The target was an Hpt (histidine phosphotransfer) domain-containing protein from Pseudomonadota, and the sequence used may represent only one domain of it. The site lay on its helical surface, and the binder was a nanobody of 124 residues, numbered here sequentially along the chain. All structures and outcomes below came from structure prediction, not measurement, and real binding may differ.

Target sequence: MTREVIALFRTDAVLRLDAIGEAIRSDDAQALSWASHALVGAAGNVGAVAMQSVGMALETHAKTGVVPVNATQQLERLRGYWEKTRAVLDNWL

Starting nanobody sequence: QVQLQESGGGLVQAGGSLRLSCTVSGRTLGGLALGWFRQAAGKGREFVAAMDWSGGGTYHTDSVKGRFTISKDSAKNTMYLQMNSLKPEDTAVYYCAHLRPGRFPNKPKDYDNWGQGTQVTVSS

Here is the predicted structure of the unmutated complex.
């Protein structure tokens, strides 16, 4: 894992989490699927397995055309995992 | 900055196929997502399909679902648009473009770099 990959993830993670939030507020399953998929890919590049797992669940539900009723709770879990992941990544930079 | 070059356009009869290529250069990793747009004469740019490079997710406009397939070859830094069952209505200049991070892919205003375009002409 390179310093460049870590730096990009730290920069983009907030934007991807905010995009998930916007998709949930808009009740937009297509936007949620897209934003969740993007988070899953980015999280995989840095080995953030917990973020990846929650993002995959959101993406899977959103692909059925529905924003899950627990989507806000799942976003809160993602933000918590992001804080833990950011702390780990800061030790590598 | 991401730089993009399209190729593979041309003249084809209705029902035929073409594969467009978009060669990607410049830096980018986890935030890379690319889209295909098309612009028919006298019209605005219309979203066709998009791909998130790192995650491999795709999104297609309804009028091309089942006919167009977006894919990539990471070794060649190239995104493809396979266009099958072409119709005269598909005639347009096709552009590839880089999606700004954190944006949904269906609006031209959310893309920050565009290729020069490649003409596709579908005759009846």
């Amino acid at each position: 894992m390179t310093r460049e990959v870590i730096a990009l993830f730290r920069t983009d993670a907030v934007l991807r989490l905010d995009a998930i939030g916007e998709a949930i507020r808009s009740d937009d399953a297509q936007a949620l699927s897209w934003a969740s998929h993007a988070l899953v890919g980015a999280a995989g590049n840095v080995g953030a397995v917990a973020m990846q797992s929650v993002g995959m669940a959101l993406e899977t539900h959103a692909k059925t055309g529905v924003v899950p009723v627990n989507a806000t709770q799942q976003l809160e879990r993602l933000r918590g995992y992001w804080e833990k992941t950011r702390a780990v990544l800061d030790n590598w930079l | 900055q991401v730089q993009l070059q399209e190729s593979g356009g041309g003249l084809v009869q209705a029902g035929g196929s073409l594969r467009l290529s978009c060669t990607v250069s410049g830096r980018t990793l986890g935030g890379l997502a690319l889209g295909w747009f098309r612009q028919a004469a006298g019209k605005g740019r219309e979203f066709v399909a998009a791909m998130d490079w790192s995650g491999g997710g795709t999104y297609h406009t309804d009028s091309v679902k089942g006919r167009f397939t977006i894919s990539k070859d990471s070794a060649k830094n190239t995104m493809y648009l396979q266009m099958n069952s072409l119709k005269p209505e598909d005639t347009a200049v096709y552009y590839c473009a880089h999606l700004r991070p954190g944006r949904f892919p269906n609006k031209p205003k959310d893309y920050d770099n565009w290729g020069q375009g490649t003409q596709v002409t579908v005759s009846s």

In the starting model, the binder's D52 and Y59 (CDR2) and L99, F104 and P105 (CDR3) lay against target W34. Y59 also hydrogen-bonded to target Q30, and F104 touched Q30 and A31. The backbone of binder G55, G56 and G57 hydrogen-bonded to target H37, while L29 in CDR1 rested on target L8. This design was the first reference, meaning the best design so far, from which each variant was made and against which it was judged.

The first variant combined G to R at position 30, G to M at position 55 and P to T at position 105, and was computed to be unfavorable. In the reference, binder G30 grazed target L8 and N45, G55 bonded to H37 through its backbone, and P105 lay on W34. The variant could not be placed reliably on the target. Each edit altered backbone flexibility as well as the side chain, and none could be blamed individually.

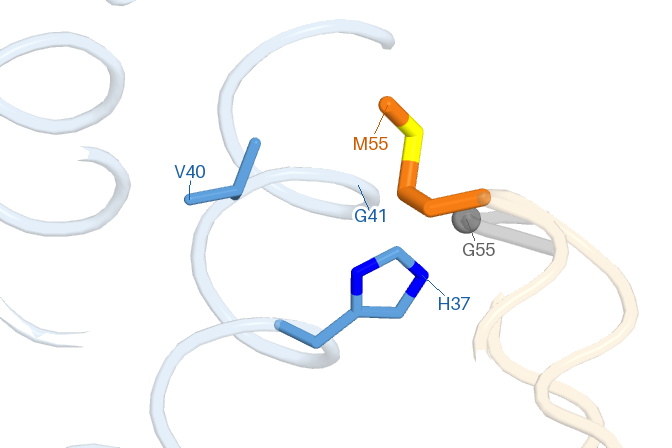
G to M at position 55, overlaid on the reference pose near target H37, V40 and G41, with the old side chain gray, the new one orange and target residues blue. Here and below, any dashes link polar atoms that lie close in one sampled model; a bond that most other predictions lack is treated as absent in the text.

R to S at position 103, in CDR3, was computed to be favorable and gave the new reference. Both side chains only brushed target W34, so the local contacts did not explain the gain. Elsewhere, binder S54 acquired a hydrogen bond to target R16, while L29 loosened from L8, G55 lost its bond to H37 and Y59 no longer lay against Q30. Removing a long, charged side chain may have let the loops settle differently.

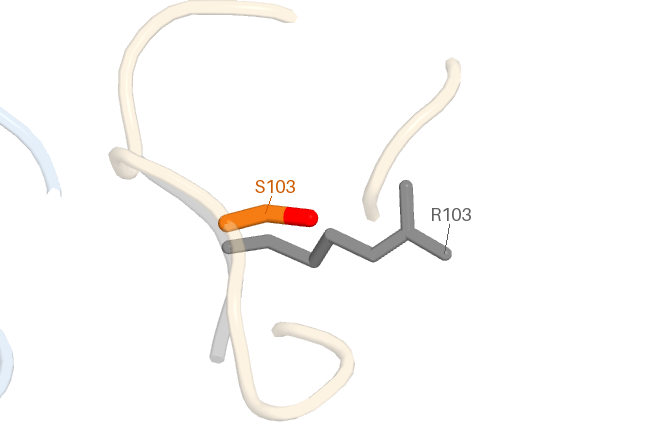
R to S at position 103, with no target residue close enough to be drawn.

Changing S to E at position 54, in CDR2, was computed to be unfavorable. The serine had hydrogen-bonded to target R16, and glutamate might in principle have formed a salt bridge there, but no dependable binding arrangement emerged. The longer side chain may have fitted poorly, or brought its charge too near target D12.

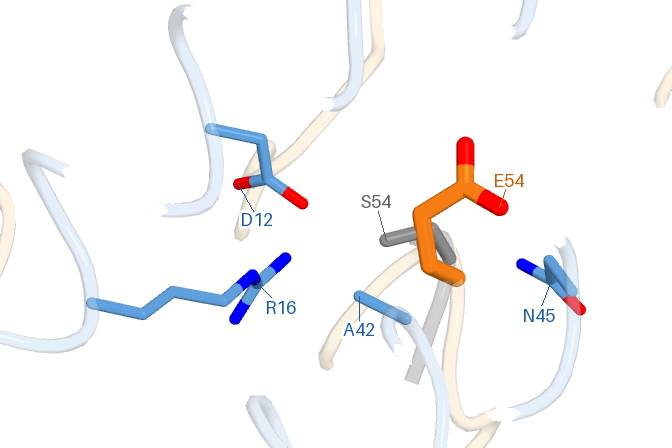
S to E at position 54, overlaid on the reference pose near target D12, R16, A42 and N45.

Together, G to E at position 31, G to D at position 55 and P to F at position 101 were computed to be strongly unfavorable. The original residues made only glancing contacts: G31 with target D12 and R16, G55 with R16, A38, G41 and A42, and P101 with A19. The variant had no well-defined placement. Added bulk and charge close to the target were plausible causes, but the edits were not separated.

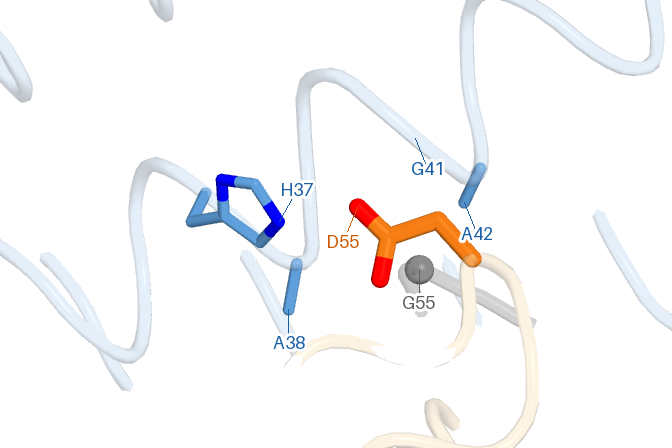
G to D at position 55, overlaid on the reference pose near target H37, A38, G41 and A42.

For D to E at position 52, the computed effect was strongly unfavorable. In this reference the CDR2 aspartate formed a salt bridge with target R16 and lay against W34, whereas glutamate left the complex poorly defined. Because the charge was unchanged, the result suggested that the reach of the side chain mattered, down to a single methylene group.

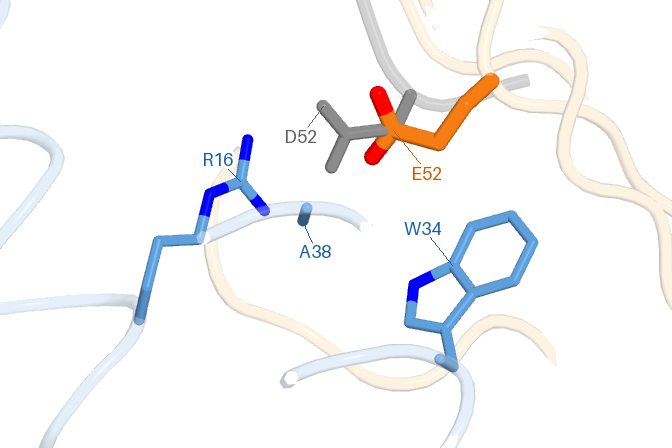
D to E at position 52, with target R16, W34 and A38.

L to F at position 99, in CDR3, was computed to be very unfavorable. Leucine had rested against target W34, and with phenylalanine the model found no convincing placement. Aromatic rings can stack well on tryptophan, but this position probably did not offer the room or angle that a rigid ring needs.

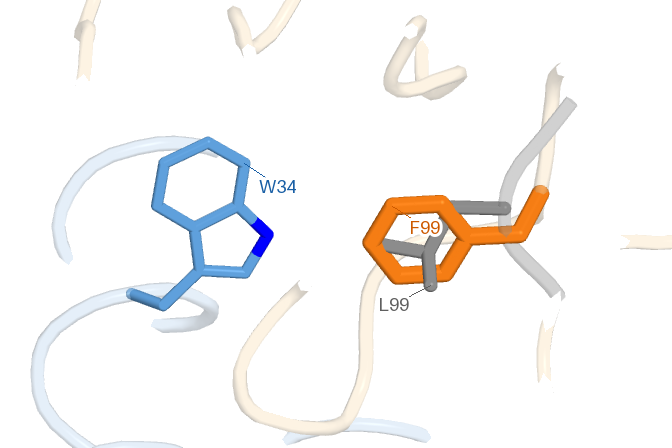
L to F at position 99, overlaid on the reference pose beside target W34.

Replacing L with Y at position 29, in CDR1, had an unfavorable computed effect. The leucine had only skimmed target L8, and the tyrosine found no consistent partner. The binder shifted, restoring the contact of Y59 with target Q30 but breaking the hydrogen bond from S54 to target R16. The larger residue thus seemed to disturb the interface without contributing to it.

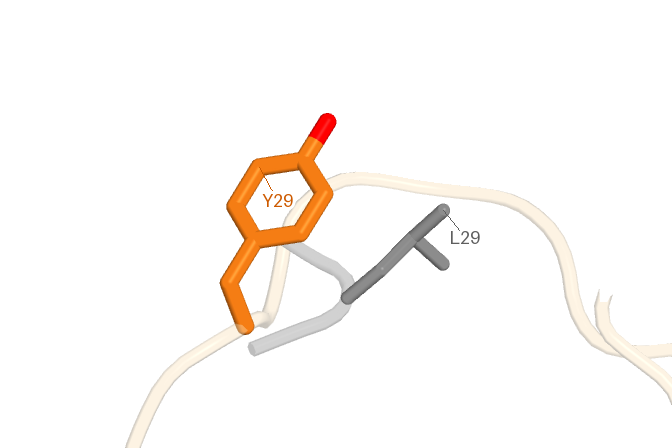
L to Y at position 29, with no target residue near enough to be drawn.

A variant with T to I at position 28, G to A at position 102 and F to L at position 104 was computed to be favorable, and all three edits were carried forward. Position 28 made no lasting target contact before or after. In CDR3, G102 had grazed target A19, E22 and A31, whereas A102 settled against L15 and R16. F104 had lain on target Q30 and W34, whereas L104 sat against A19, E22 and A31, where the small alanines offered a nonpolar surface suited to leucine.

The binder also changed its pose. Its A33 and A50 came against target W34 and Y59 hydrogen-bonded to target D28, while D52 and S54 gave up their polar interactions with target R16. Broader nonpolar contact may have outweighed those losses, although no edit could be credited alone.

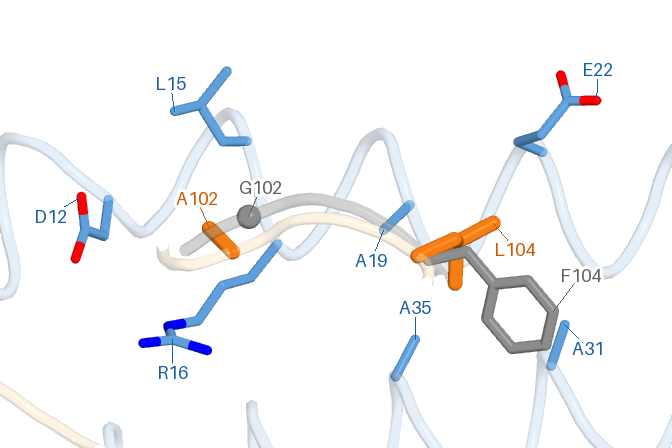
F to L at position 104 and G to A at position 102, with target residues including L15, R16, A19, E22 and A31.

P to Y at position 105 was computed to be strongly unfavorable. The CDR3 proline had lain against target W34, and the tyrosine variant could not be positioned with any certainty. Proline supplies a compact nonpolar ring and also restrains the backbone, so the edit may have spoiled both the fit and the shape of the loop.

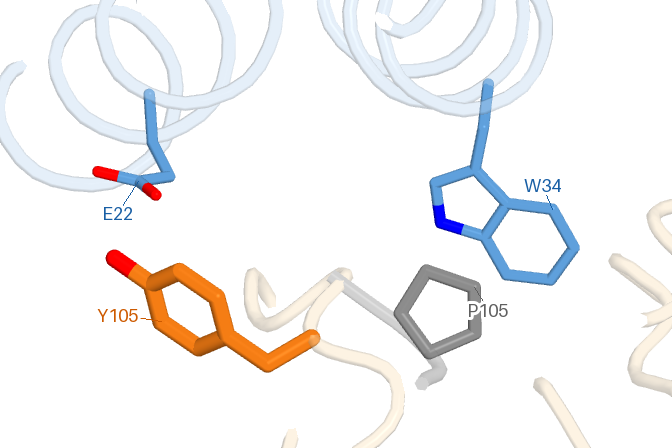
P to Y at position 105, overlaid on the reference pose near target E22 and W34.

With P to E at position 105, the computed result was likewise very unfavorable. The proline contact with target W34 gave way to an ill-defined complex. A charged side chain is a poor match for the face of an indole ring, and target E22 was nearby, but loss of the proline itself could explain this result and the preceding one alike.

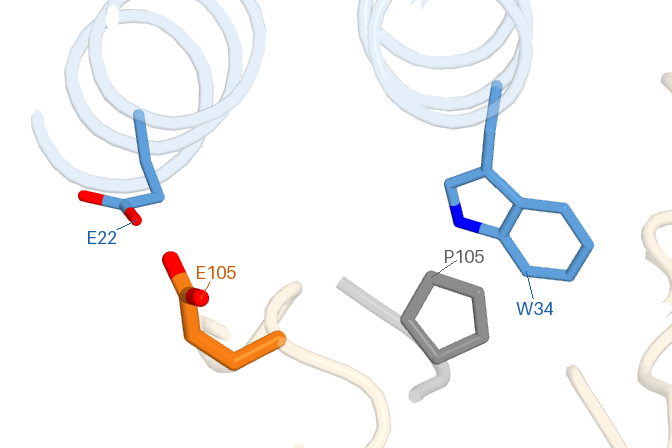
P to E at position 105, overlaid on the reference pose near target E22 and W34.

G to I at position 57, in CDR2, was computed to be favorable, and this variant became the reference. Glycine had made only light contact with target W34, whereas isoleucine fitted against S33, W34 and H37. The branched side chain appeared to fill free space and cover nonpolar surface on the tryptophan and histidine rings.

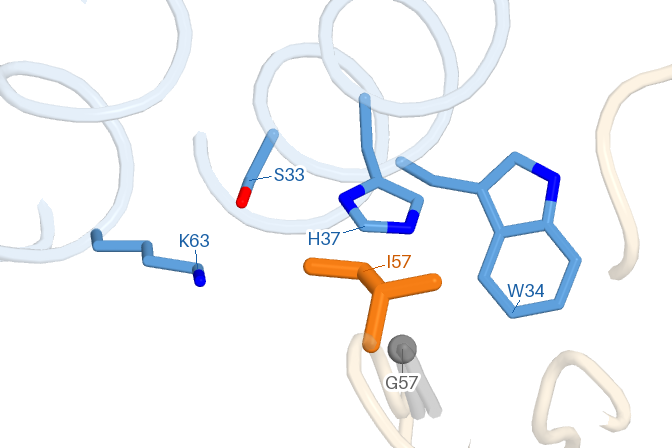
G to I at position 57, with target S33, W34, H37 and K63.

The combination of A to I at position 33, I to T at position 57 and L to N at position 104 was computed to be highly unfavorable. Binder A33 had touched target W34, I57 had covered S33, W34 and H37, and L104 had lain on A19, E22 and A31. No reliable arrangement remained. Crowding at position 33 or added polarity at either of the other positions could have been responsible.

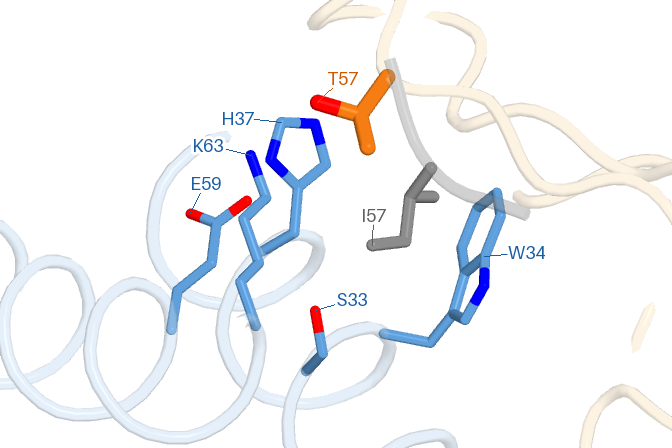
I to T at position 57, with target S33, W34, H37, E59 and K63.

When L to F at position 99 was made on the current reference, it was again computed to be strongly unfavorable. Phenylalanine did not maintain the leucine's contact with target W34 or establish another. New contacts of binder Y59 with W34 and of A102 with target D12 did not compensate. The ring therefore appeared unsuitable in both poses.

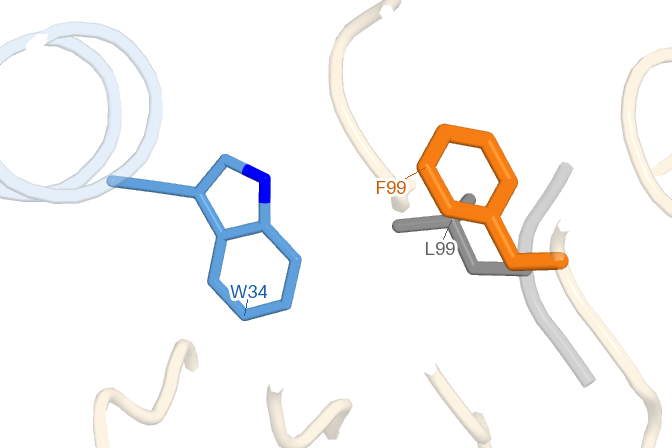
L to F at position 99, beside target W34.

A strongly unfavorable effect was also computed for L to V at position 99. Unlike leucine, valine had no consistent contact with the target, probably because it was too short to reach W34. The backbone of binder S103 gained a hydrogen bond to W34, while Y59 no longer rested against target D28. Taken with the phenylalanine variants, this pointed to a need for leucine's particular length and shape.

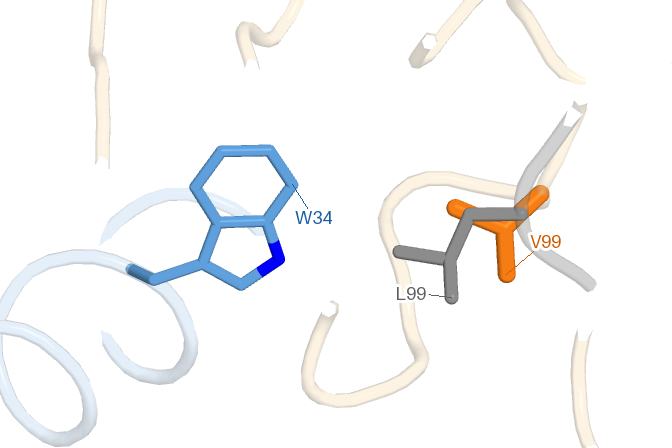
L to V at position 99, beside target W34.

P to I at position 105 was computed to be very unfavorable. Isoleucine preserved the nonpolar character of the proline that lay on target W34, yet the binder had no credible placement. Aromatic, acidic and aliphatic replacements had now all fared badly, suggesting that proline's compact ring or its hold on the backbone was what mattered.

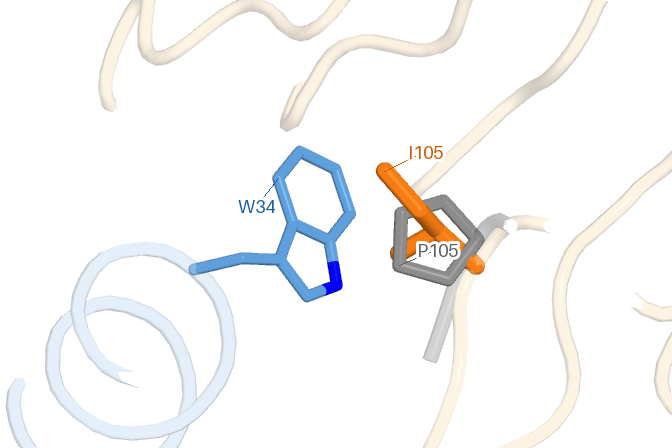
P to I at position 105, beside target W34.

For L to F at position 104, the computed outcome was strongly unfavorable. Leucine had fitted against target A19, E22 and A31, and restoring the original phenylalanine left the complex unresolved. Phenylalanine had been accommodated in the earlier pose, on Q30 and W34, so the preference for leucine probably depended on the later pose and its accompanying edits.

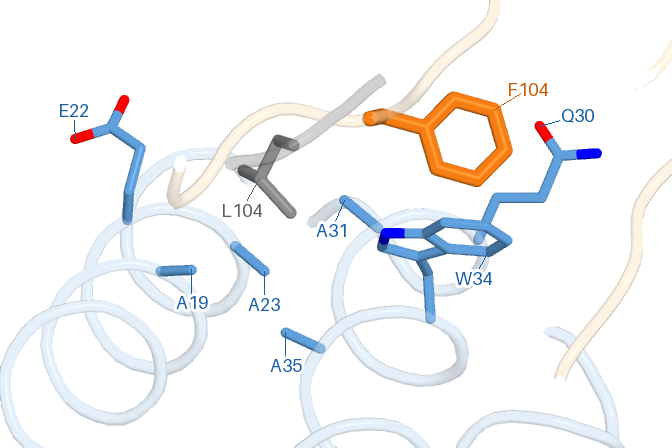
L to F at position 104, with target residues including A19, E22, A31 and W34.

D to E at position 52, repeated on the current reference, was computed to be unfavorable. Here the aspartate hydrogen-bonded to target H37, while glutamate lay against W34 and H37 without making that bond. The penalty was milder than before, but again suggested that the shorter side chain positioned its carboxylate better.

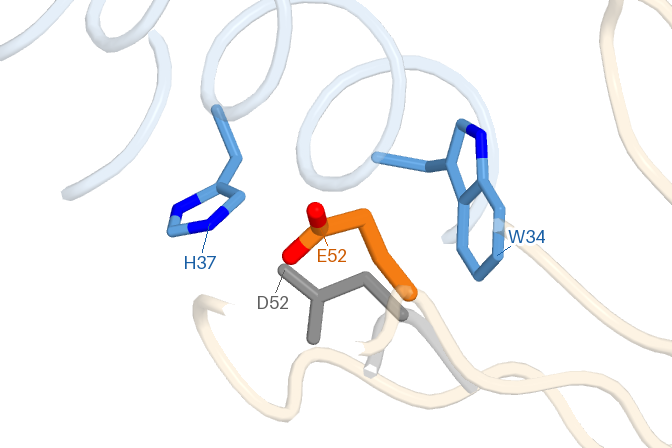
D to E at position 52, with target W34 and H37.

Changing K to L at position 107, in CDR3, was computed to be highly unfavorable. The lysine had formed a salt bridge with target E22, and leucine kept no regular contact with the target. Being shorter and uncharged, it could not pair with the glutamate, which probably accounted for the loss.

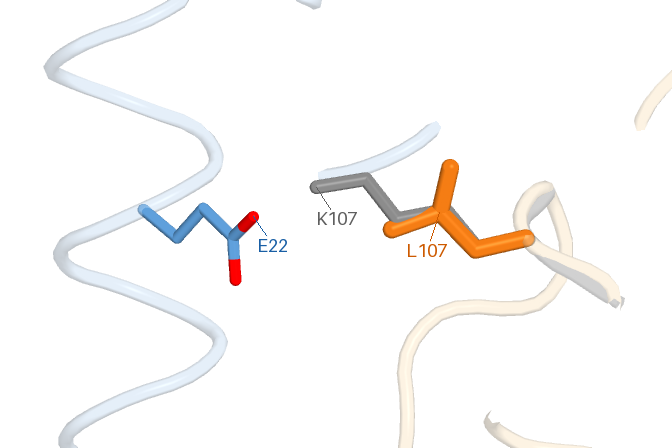
K to L at position 107, beside target E22.

The best design overall carried T to I at position 28, G to I at position 57, G to A at position 102, R to S at position 103 and F to L at position 104. It was computed to be far more favorable than the starting nanobody, although its interface was predicted with only moderate confidence.

Final nanobody sequence: QVQLQESGGGLVQAGGSLRLSCTVSGRILGGLALGWFRQAAGKGREFVAAMDWSGGITYHTDSVKGRFTISKDSAKNTMYLQMNSLKPEDTAVYYCAHLRPASLPNKPKDYDNWGQGTQVTVSS

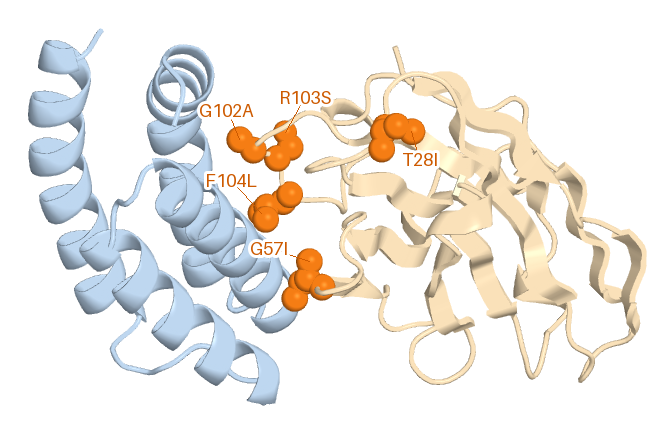
The whole final complex, with the target pale blue, the binder pale orange and the side chains that differ from the start shown as orange spheres.

Taken together, the predictions favored a binder that surrounded target W34 with closely fitted nonpolar side chains: leucine at position 99, proline at 105 and isoleucine at 57, which also reached target S33 and H37. Binder A33 and A50 completed this cluster, although neither was varied alone. A neighboring patch took leucine at 104 against target A19, E22 and A31, and alanine at 102 against L15 and R16, the latter introduced only alongside other edits. Serine was preferred to arginine at 103, for reasons the contacts left unclear.

Around this core, the predictions favored polar groups of the right reach, namely lysine at 107 for target E22 and aspartate at 52 for target H37. Binder Y59 also hydrogen-bonded to target D28, and the backbone of framework H60 to target Q30, though neither position was edited. The changes to avoid, as modelled, were replacing P105, making L99 aromatic or shorter, returning to phenylalanine at 104 in the final pose, lengthening D52 and exchanging K107 for a nonpolar residue.